Engineer: The starting design is a 65-residue minibinder against a GreA/GreB family elongation factor from Geobacter. How does it sit?

Target: MKEPVNGAKHIYITEYDLIRLRDLLVVAREYLSEKGEYLDELDNELEQASIVGPEEIPSDVVTMNSTVVLKALMGEQEFIYSLVFPAEAGVEQNKVSIISPMGTSMIGCRVGDIIEWQDVAGLRRLQIIKVIYQPEAAGDYHL

Starting design: SEAEEEFLELGKKFAEAVKKGEDKKKARYYYEEMKKVSKKLDEPFFFSDDFQQVFGAIVKFVKSQ

Analyst: Binder helices 2 and 4 flank the target helix carrying L24, V27 and Y31. Binder helix 3 reaches target L32, K35 and P101, while the start of helix 4 meets the target loop around A89. All structures and binding effects here are computational predictions, with no experimental measurements behind them.

Engineer: Binder F46, in helix 3, packs against target L32 and K35. What does F46N do?

Analyst: It is predicted to weaken binding sharply, and no reliable pose emerges. A small polar amide probably cannot replace the ring against those hydrocarbon surfaces.

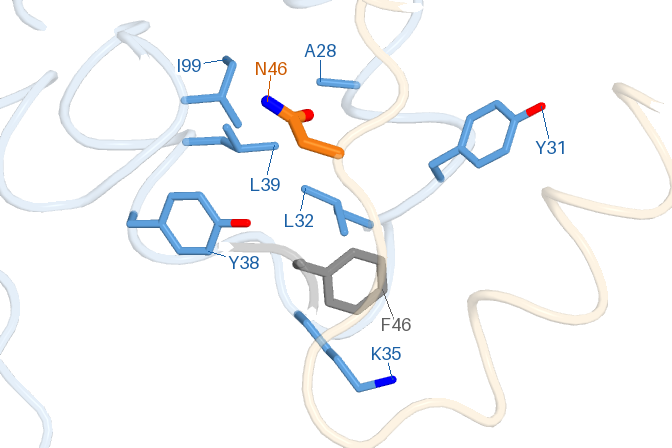
F46N overlaid on the earlier pose near target L32 and K35, with the old side chain gray, the new one orange and target residues blue. Each close-up shows one of several predicted models, with close polar atoms joined by dashes; some don't hold up in repeat predictions, and the text doesn't count them.

Engineer: What about V59T, where helix 4 rests on target L24 and V27?

Analyst: Predicted binding is essentially unchanged, so the starting design remains the current lead. Threonine keeps both contacts, probably because it shares valine's branched shape.

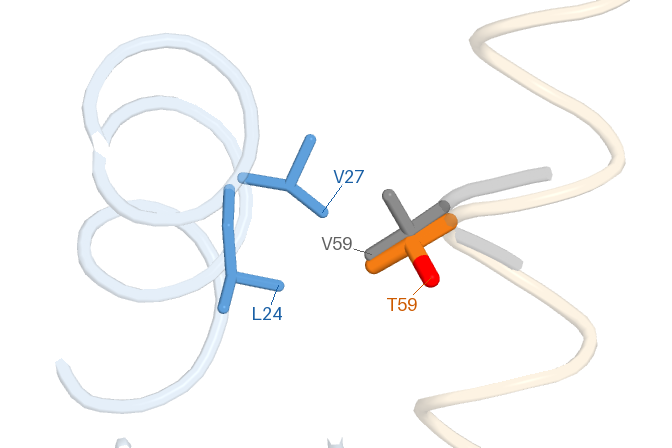
V59T beside target L24 and V27.

Engineer: And D49M with G56M? In helix 4, D49 touches target G90 and hydrogen-bonds to the V91 backbone, while G56 grazes target P86 and A87.

Analyst: This candidate is expected to be a weaker binder. M49 finds no lasting contact, M56 only brushes target D23, and binder Q52 and Q53 lose their hold on target A89. The fit along that loop seems disturbed, though either substitution could be responsible.

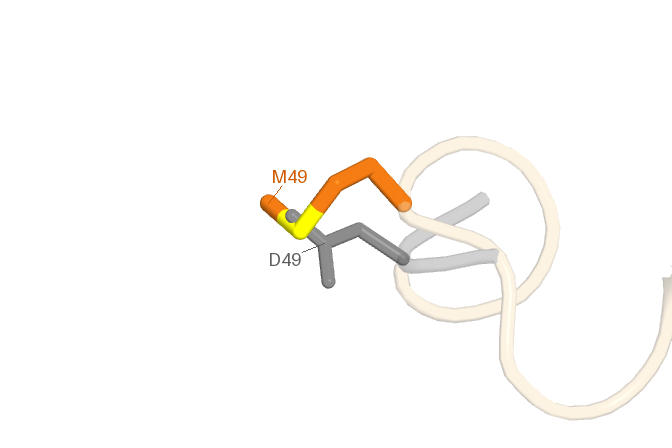
D49M, with the old binder overlaid on the new pose and no target residue near enough to draw.

Engineer: Suppose F7Y, D49L and Q53W come together. F7, in helix 1, touches target Y31, while D49 and Q53 bond to the target backbone at V91 and A89.

Analyst: The combination performs about level with the current lead in silico and is not kept. Y7 hydrogen-bonds to target Y31, and binder F51 gains packing there, but L49 and W53 make no consistent contact. Gains may offset losses.

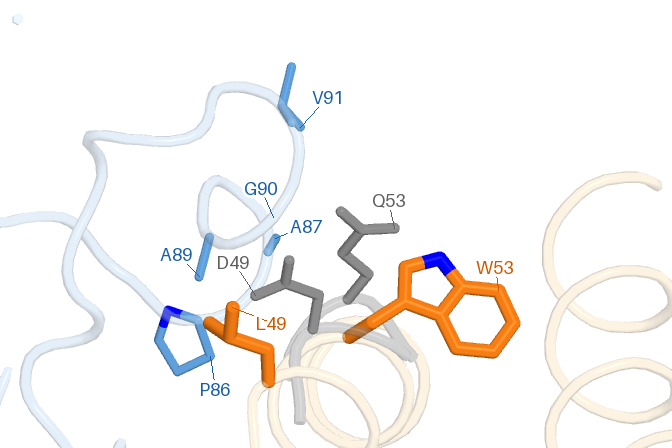
Q53W and D49L near target A89, G90 and V91.

Engineer: F55, in helix 4, nestles among target L24, V27, A28, Y31 and P86. How does F55Y fare?

Analyst: It is computed to be unfavorable. Tyrosine hydrogen-bonds to the target backbone at L24 and A28 and reaches I99, but leaves target Y31. Binder Q52 also loses its bond to the target I99 backbone. This largely nonpolar pocket may accommodate the extra size and hydroxyl poorly.

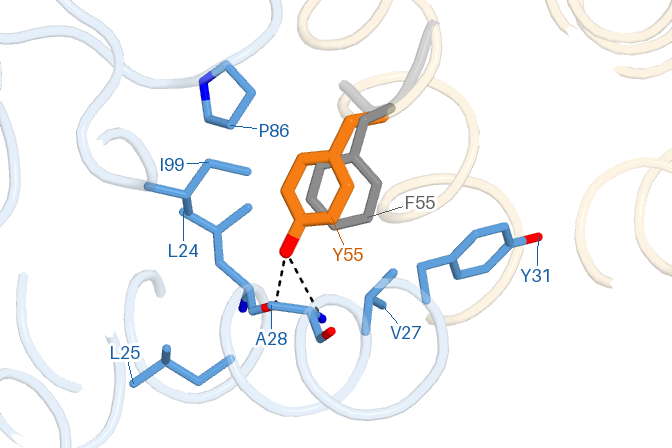
F55Y among target L24, V27, A28, Y31, P86 and I99.

Engineer: What of Y31K, D42W and G56L? Binder Y31, in helix 2, hydrogen-bonds to target E30 and both packs and bonds with target Y31. Loop residue D42 skims target K35, and G56 skims P86 and A87.

Analyst: The candidate underperforms badly in silico, with no dependable pose. Added bulk at binder 42 or 56 could obstruct docking, but the three effects cannot be separated.

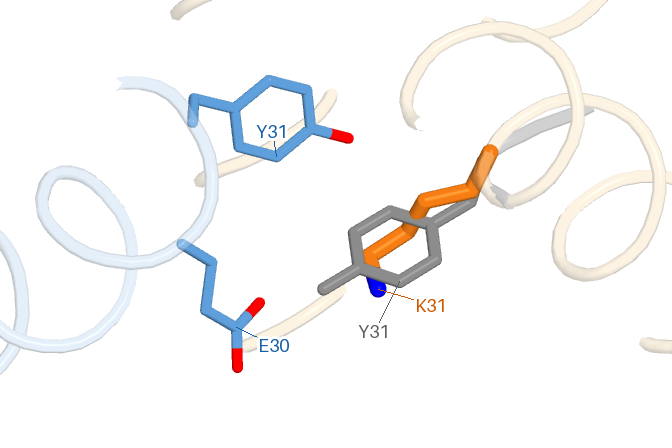
Y31K overlaid on the earlier pose beside target E30 and Y31.

Engineer: Take D49E with Q52G. D49 holds target G90 and V91. Q52, in helix 4, packs against target P86, A89 and S97, hydrogen-bonding to S97 and the I99 backbone.

Analyst: These are predicted to weaken binding greatly, and the placement becomes uncertain. Glycine removes a well-connected side chain and tends to destabilize helices, so it is the likelier cause, although D49E may contribute.

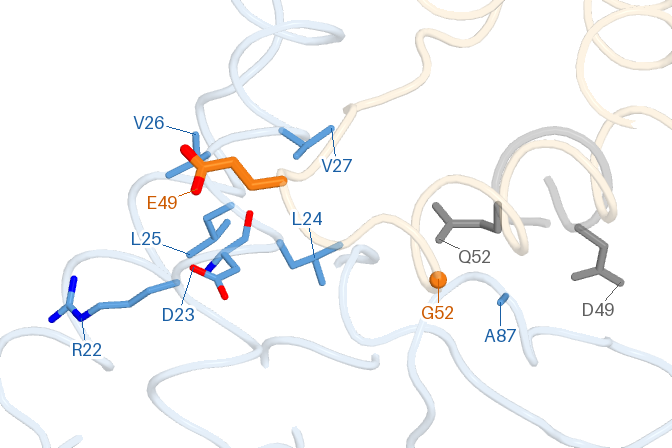
Q52G and D49E overlaid on the earlier pose, with target R22 through V27 and A87.

Engineer: How about F7N with F46L? Those rings touch target Y31 and the target L32 and K35 pair, respectively.

Analyst: Expect a much weaker binder, again without a trustworthy modelled pose. Asparagine at 7 might compromise the binder's own packing, but this pair cannot tell us how leucine at 46 behaves alone.

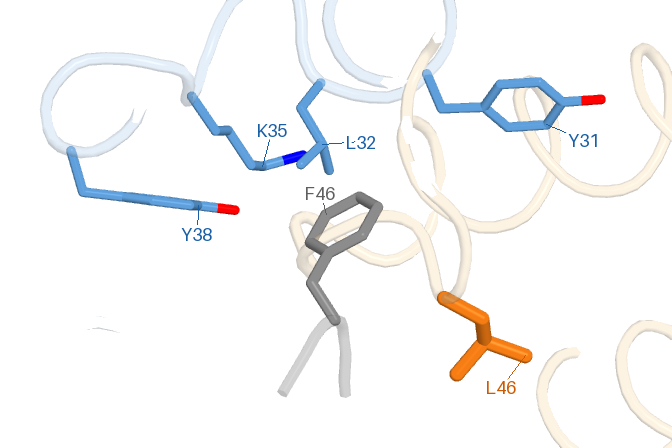
F46L overlaid on the earlier pose near target Y31, L32, K35 and Y38.

Engineer: And Y31I alone, replacing the binder tyrosine that engages target E30 and Y31?

Analyst: It is computed to be roughly neutral and is not carried forward. Isoleucine only grazes target Y31, and the hydrogen bonds go. The binder's tyrosine therefore appears dispensable despite its contacts.

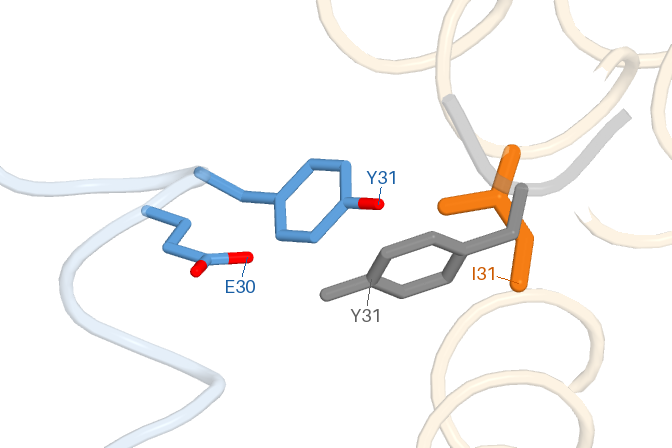
Y31I beside target E30 and Y31.

Engineer: What does F55L do in the pocket where phenylalanine touches target L24, V27, A28, Y31 and P86?

Analyst: It is predicted to strengthen binding, and this candidate becomes the current lead. Leucine contacts target L24, A28, P86 and I99. Binder M34 now meets target Y31, binder I58 meets V27, and binder K39 hydrogen-bonds to S33. A smaller nonpolar side chain may let the surrounding helices settle more snugly.

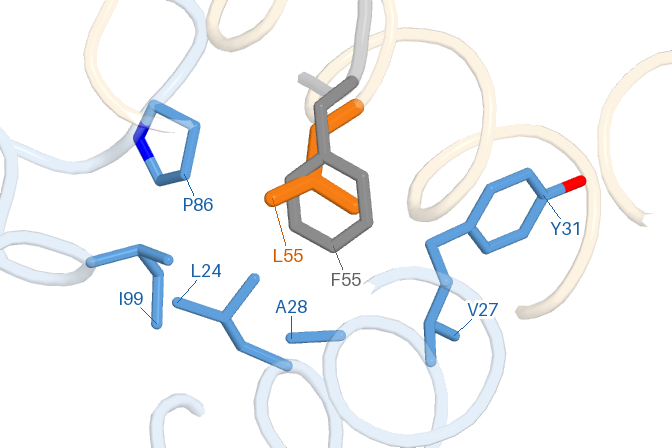
F55L among target L24, A28, P86 and I99.

Engineer: On that background, what about F46V, replacing the ring against target L32 and K35?

Analyst: It is computed to be strongly unfavorable. Valine makes no sustained contact, and binder F7, M34 and S38 lose interactions with target Y31. Being nonpolar seems insufficient here: valine is probably too short, and its branching suits helices poorly.

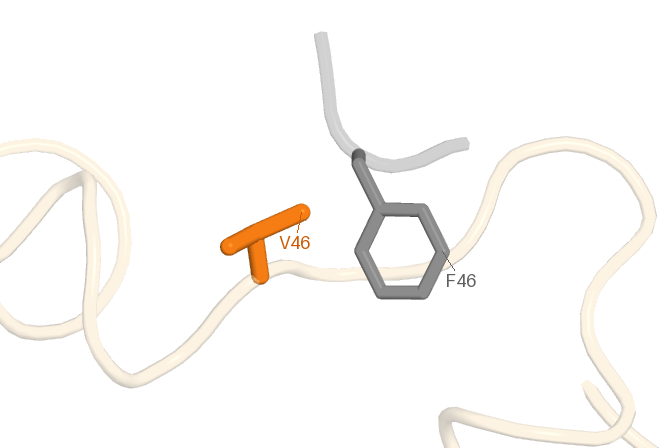
F46V, with the old binder overlaid on the new pose and no target residue within drawing range.

Engineer: Consider K35R with F47Q. Binder K35, in helix 2, forms a salt bridge with target E30 and touches target Y31. F47, in helix 3, lies against target Y38, S100 and P101.

Analyst: The pair underperforms the current lead in silico. R35 keeps the packing but loses the salt bridge. Q47 hydrogen-bonds to target Y38 and touches S100, but leaves P101. Either loss could outweigh the new bond.

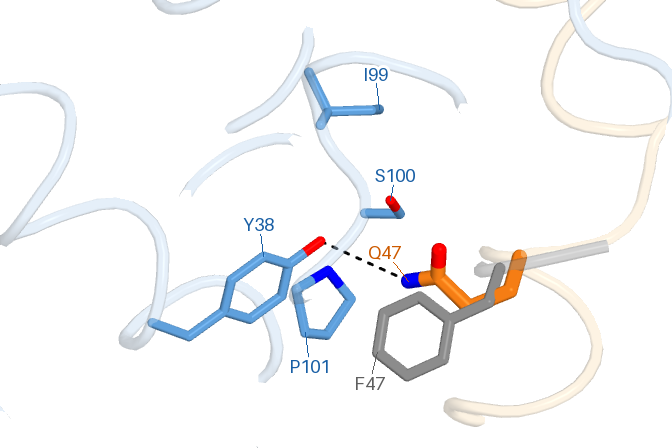
F47Q near target Y38, S100 and P101.

Engineer: Binder S38, in helix 2, touches target Y31 and hydrogen-bonds to its backbone. What happens with S38A?

Analyst: Predicted binding hardly moves, and the current lead stands. Alanine preserves the packing without the bond, while binder K39 loses its bonds to target E30 and S33. These polar contacts seem to add little overall.

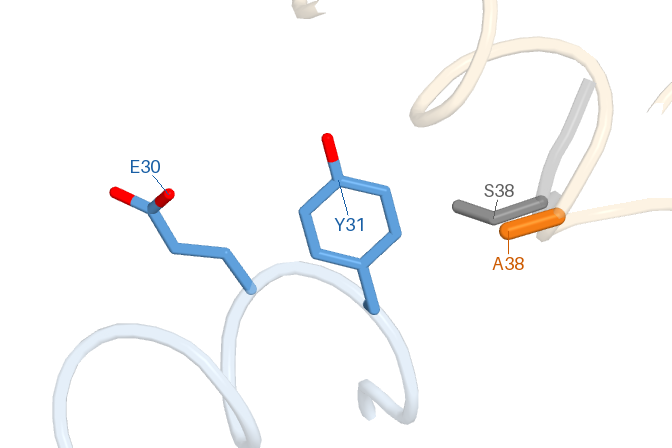
S38A beside target E30 and Y31.

Engineer: What about Y31K, Q53R and K63R? Binder Y31 bonds to target E30 and Y31, Q53 bonds to the target A89 backbone, and K63, late in helix 4, scarcely reaches target D23.

Analyst: This candidate is expected to be a stronger binder, and all three substitutions enter the current lead. K31 and R63 form salt bridges with target E30 and D23, respectively, while R53 retains the A89 bond. Charge complementarity is a plausible reason, though no single substitution can take the credit. It also suggests that D42W or G56L caused the trouble in the earlier Y31K candidate.

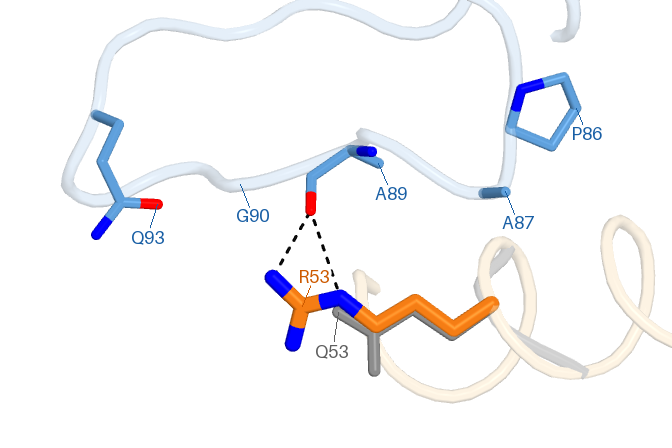
Q53R near target P86, A87, A89, G90 and Q93.

Engineer: And F46L with F47L? F46 rests on target L32 and K35, and F47 currently on target Y38 and P101.

Analyst: Together they outperform the current lead in silico and are carried forward. L46 keeps both partners, L47 lies against target S100 and P101, and binder K39 regains its bond to the target E30 backbone. Leucine apparently has the reach at 46 that valine lacks. That points toward F7N in the earlier pairing, although the background differs.

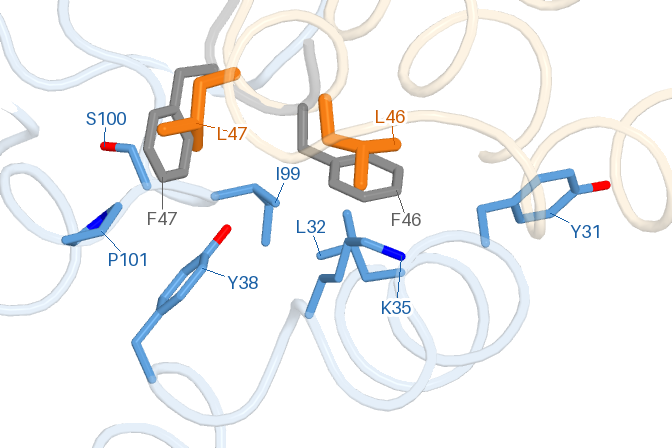
F47L and F46L near target L32, K35, S100 and P101.

Engineer: How do L47M and D49F fare? L47 touches target S100 and P101, while D49 contacts target G90 and V91 and bonds to the V91 backbone.

Analyst: They are predicted to weaken binding considerably. M47 touches target Y38 and P101, and F49 covers target A89 through V91 without the hydrogen bond. Binder Q52 loses target P86, A89 and its I99 bond, so the new packing may displace a more useful contact.

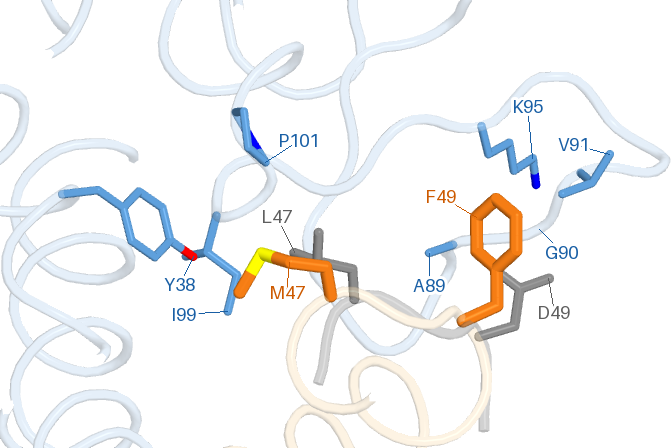
D49F and L47M near target Y38, A89, G90, V91 and P101.

Engineer: What about K39R with L41F? K39, in helix 2, hydrogen-bonds to target S33 and the E30 backbone. L41, in the following loop, makes a backbone bond to target K35.

Analyst: The result is expected to be a far weaker binder. Both positions keep their bonds, so the local contacts do not explain it. Farther away, binder L55 loses target P86 and I99, and binder Q52 loses its I99 bond, perhaps reflecting a shifted fit.

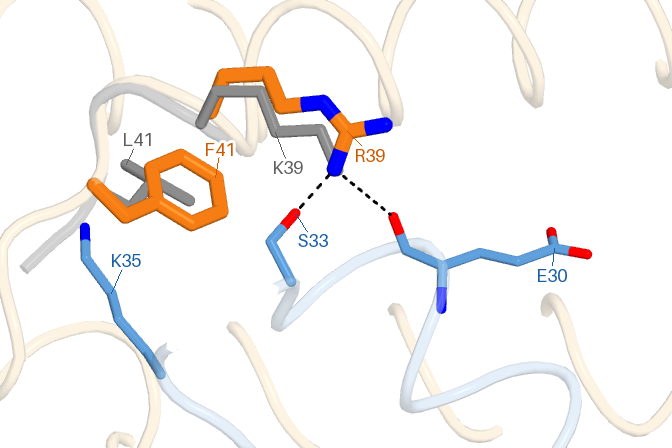
K39R and L41F beside target E30, S33 and K35.

Engineer: Which design comes out best overall?

Analyst: The one carrying Y31K, F46L, F47L, Q53R, F55L and K63R. It is predicted to bind far more strongly than the start, with a confidently modelled interface.

Final design: SEAEEEFLELGKKFAEAVKKGEDKKKARYYKEEMKKVSKKLDEPFLLSDDFQRVLGAIVKFVRSQ

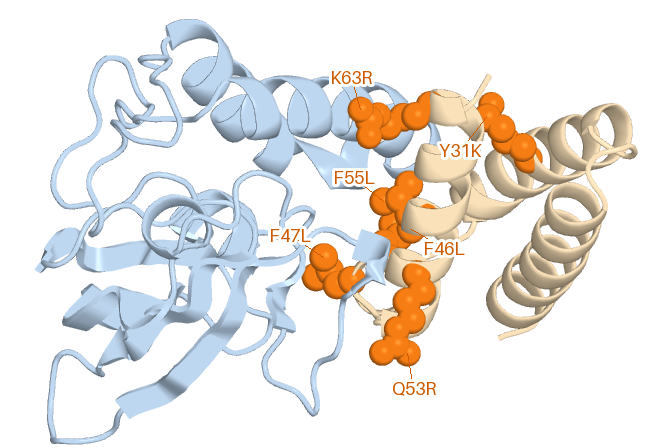
The final complex, with the target pale blue, the binder pale orange and side chains differing from the start as orange spheres.

Engineer: So what does this target want from a binder?

Analyst: The predictions favor well-sized nonpolar side chains at the center: leucine at binder 55 against target A28, P86 and I99, and leucines at binder 46 and 47 against target L32, K35 and P101. Binder F51, I58, V59 and V62 extend that packing along target L24, V27, Y31 and L32.

Around it, they favor keeping binder Q52 against target S97 and I99, with D49 and R53 bonding to the target's loop backbone. Positive residues suit the acidic edge. Binder R63 pairs with target D23, and binder K35 and K39 meet target E30, although binder K31's salt bridge does not persist in the final model. Binder 38 tolerates alanine, and 59 threonine.

The predictions disfavor asparagine or valine at binder 46 and tyrosine at 55. Glycine at 52, bulk at 56, and phenylalanine at 41 or 49 also warrant caution, though each appears only in combinations. Extra hydrogen bonds or larger side chains do not by themselves improve predicted binding.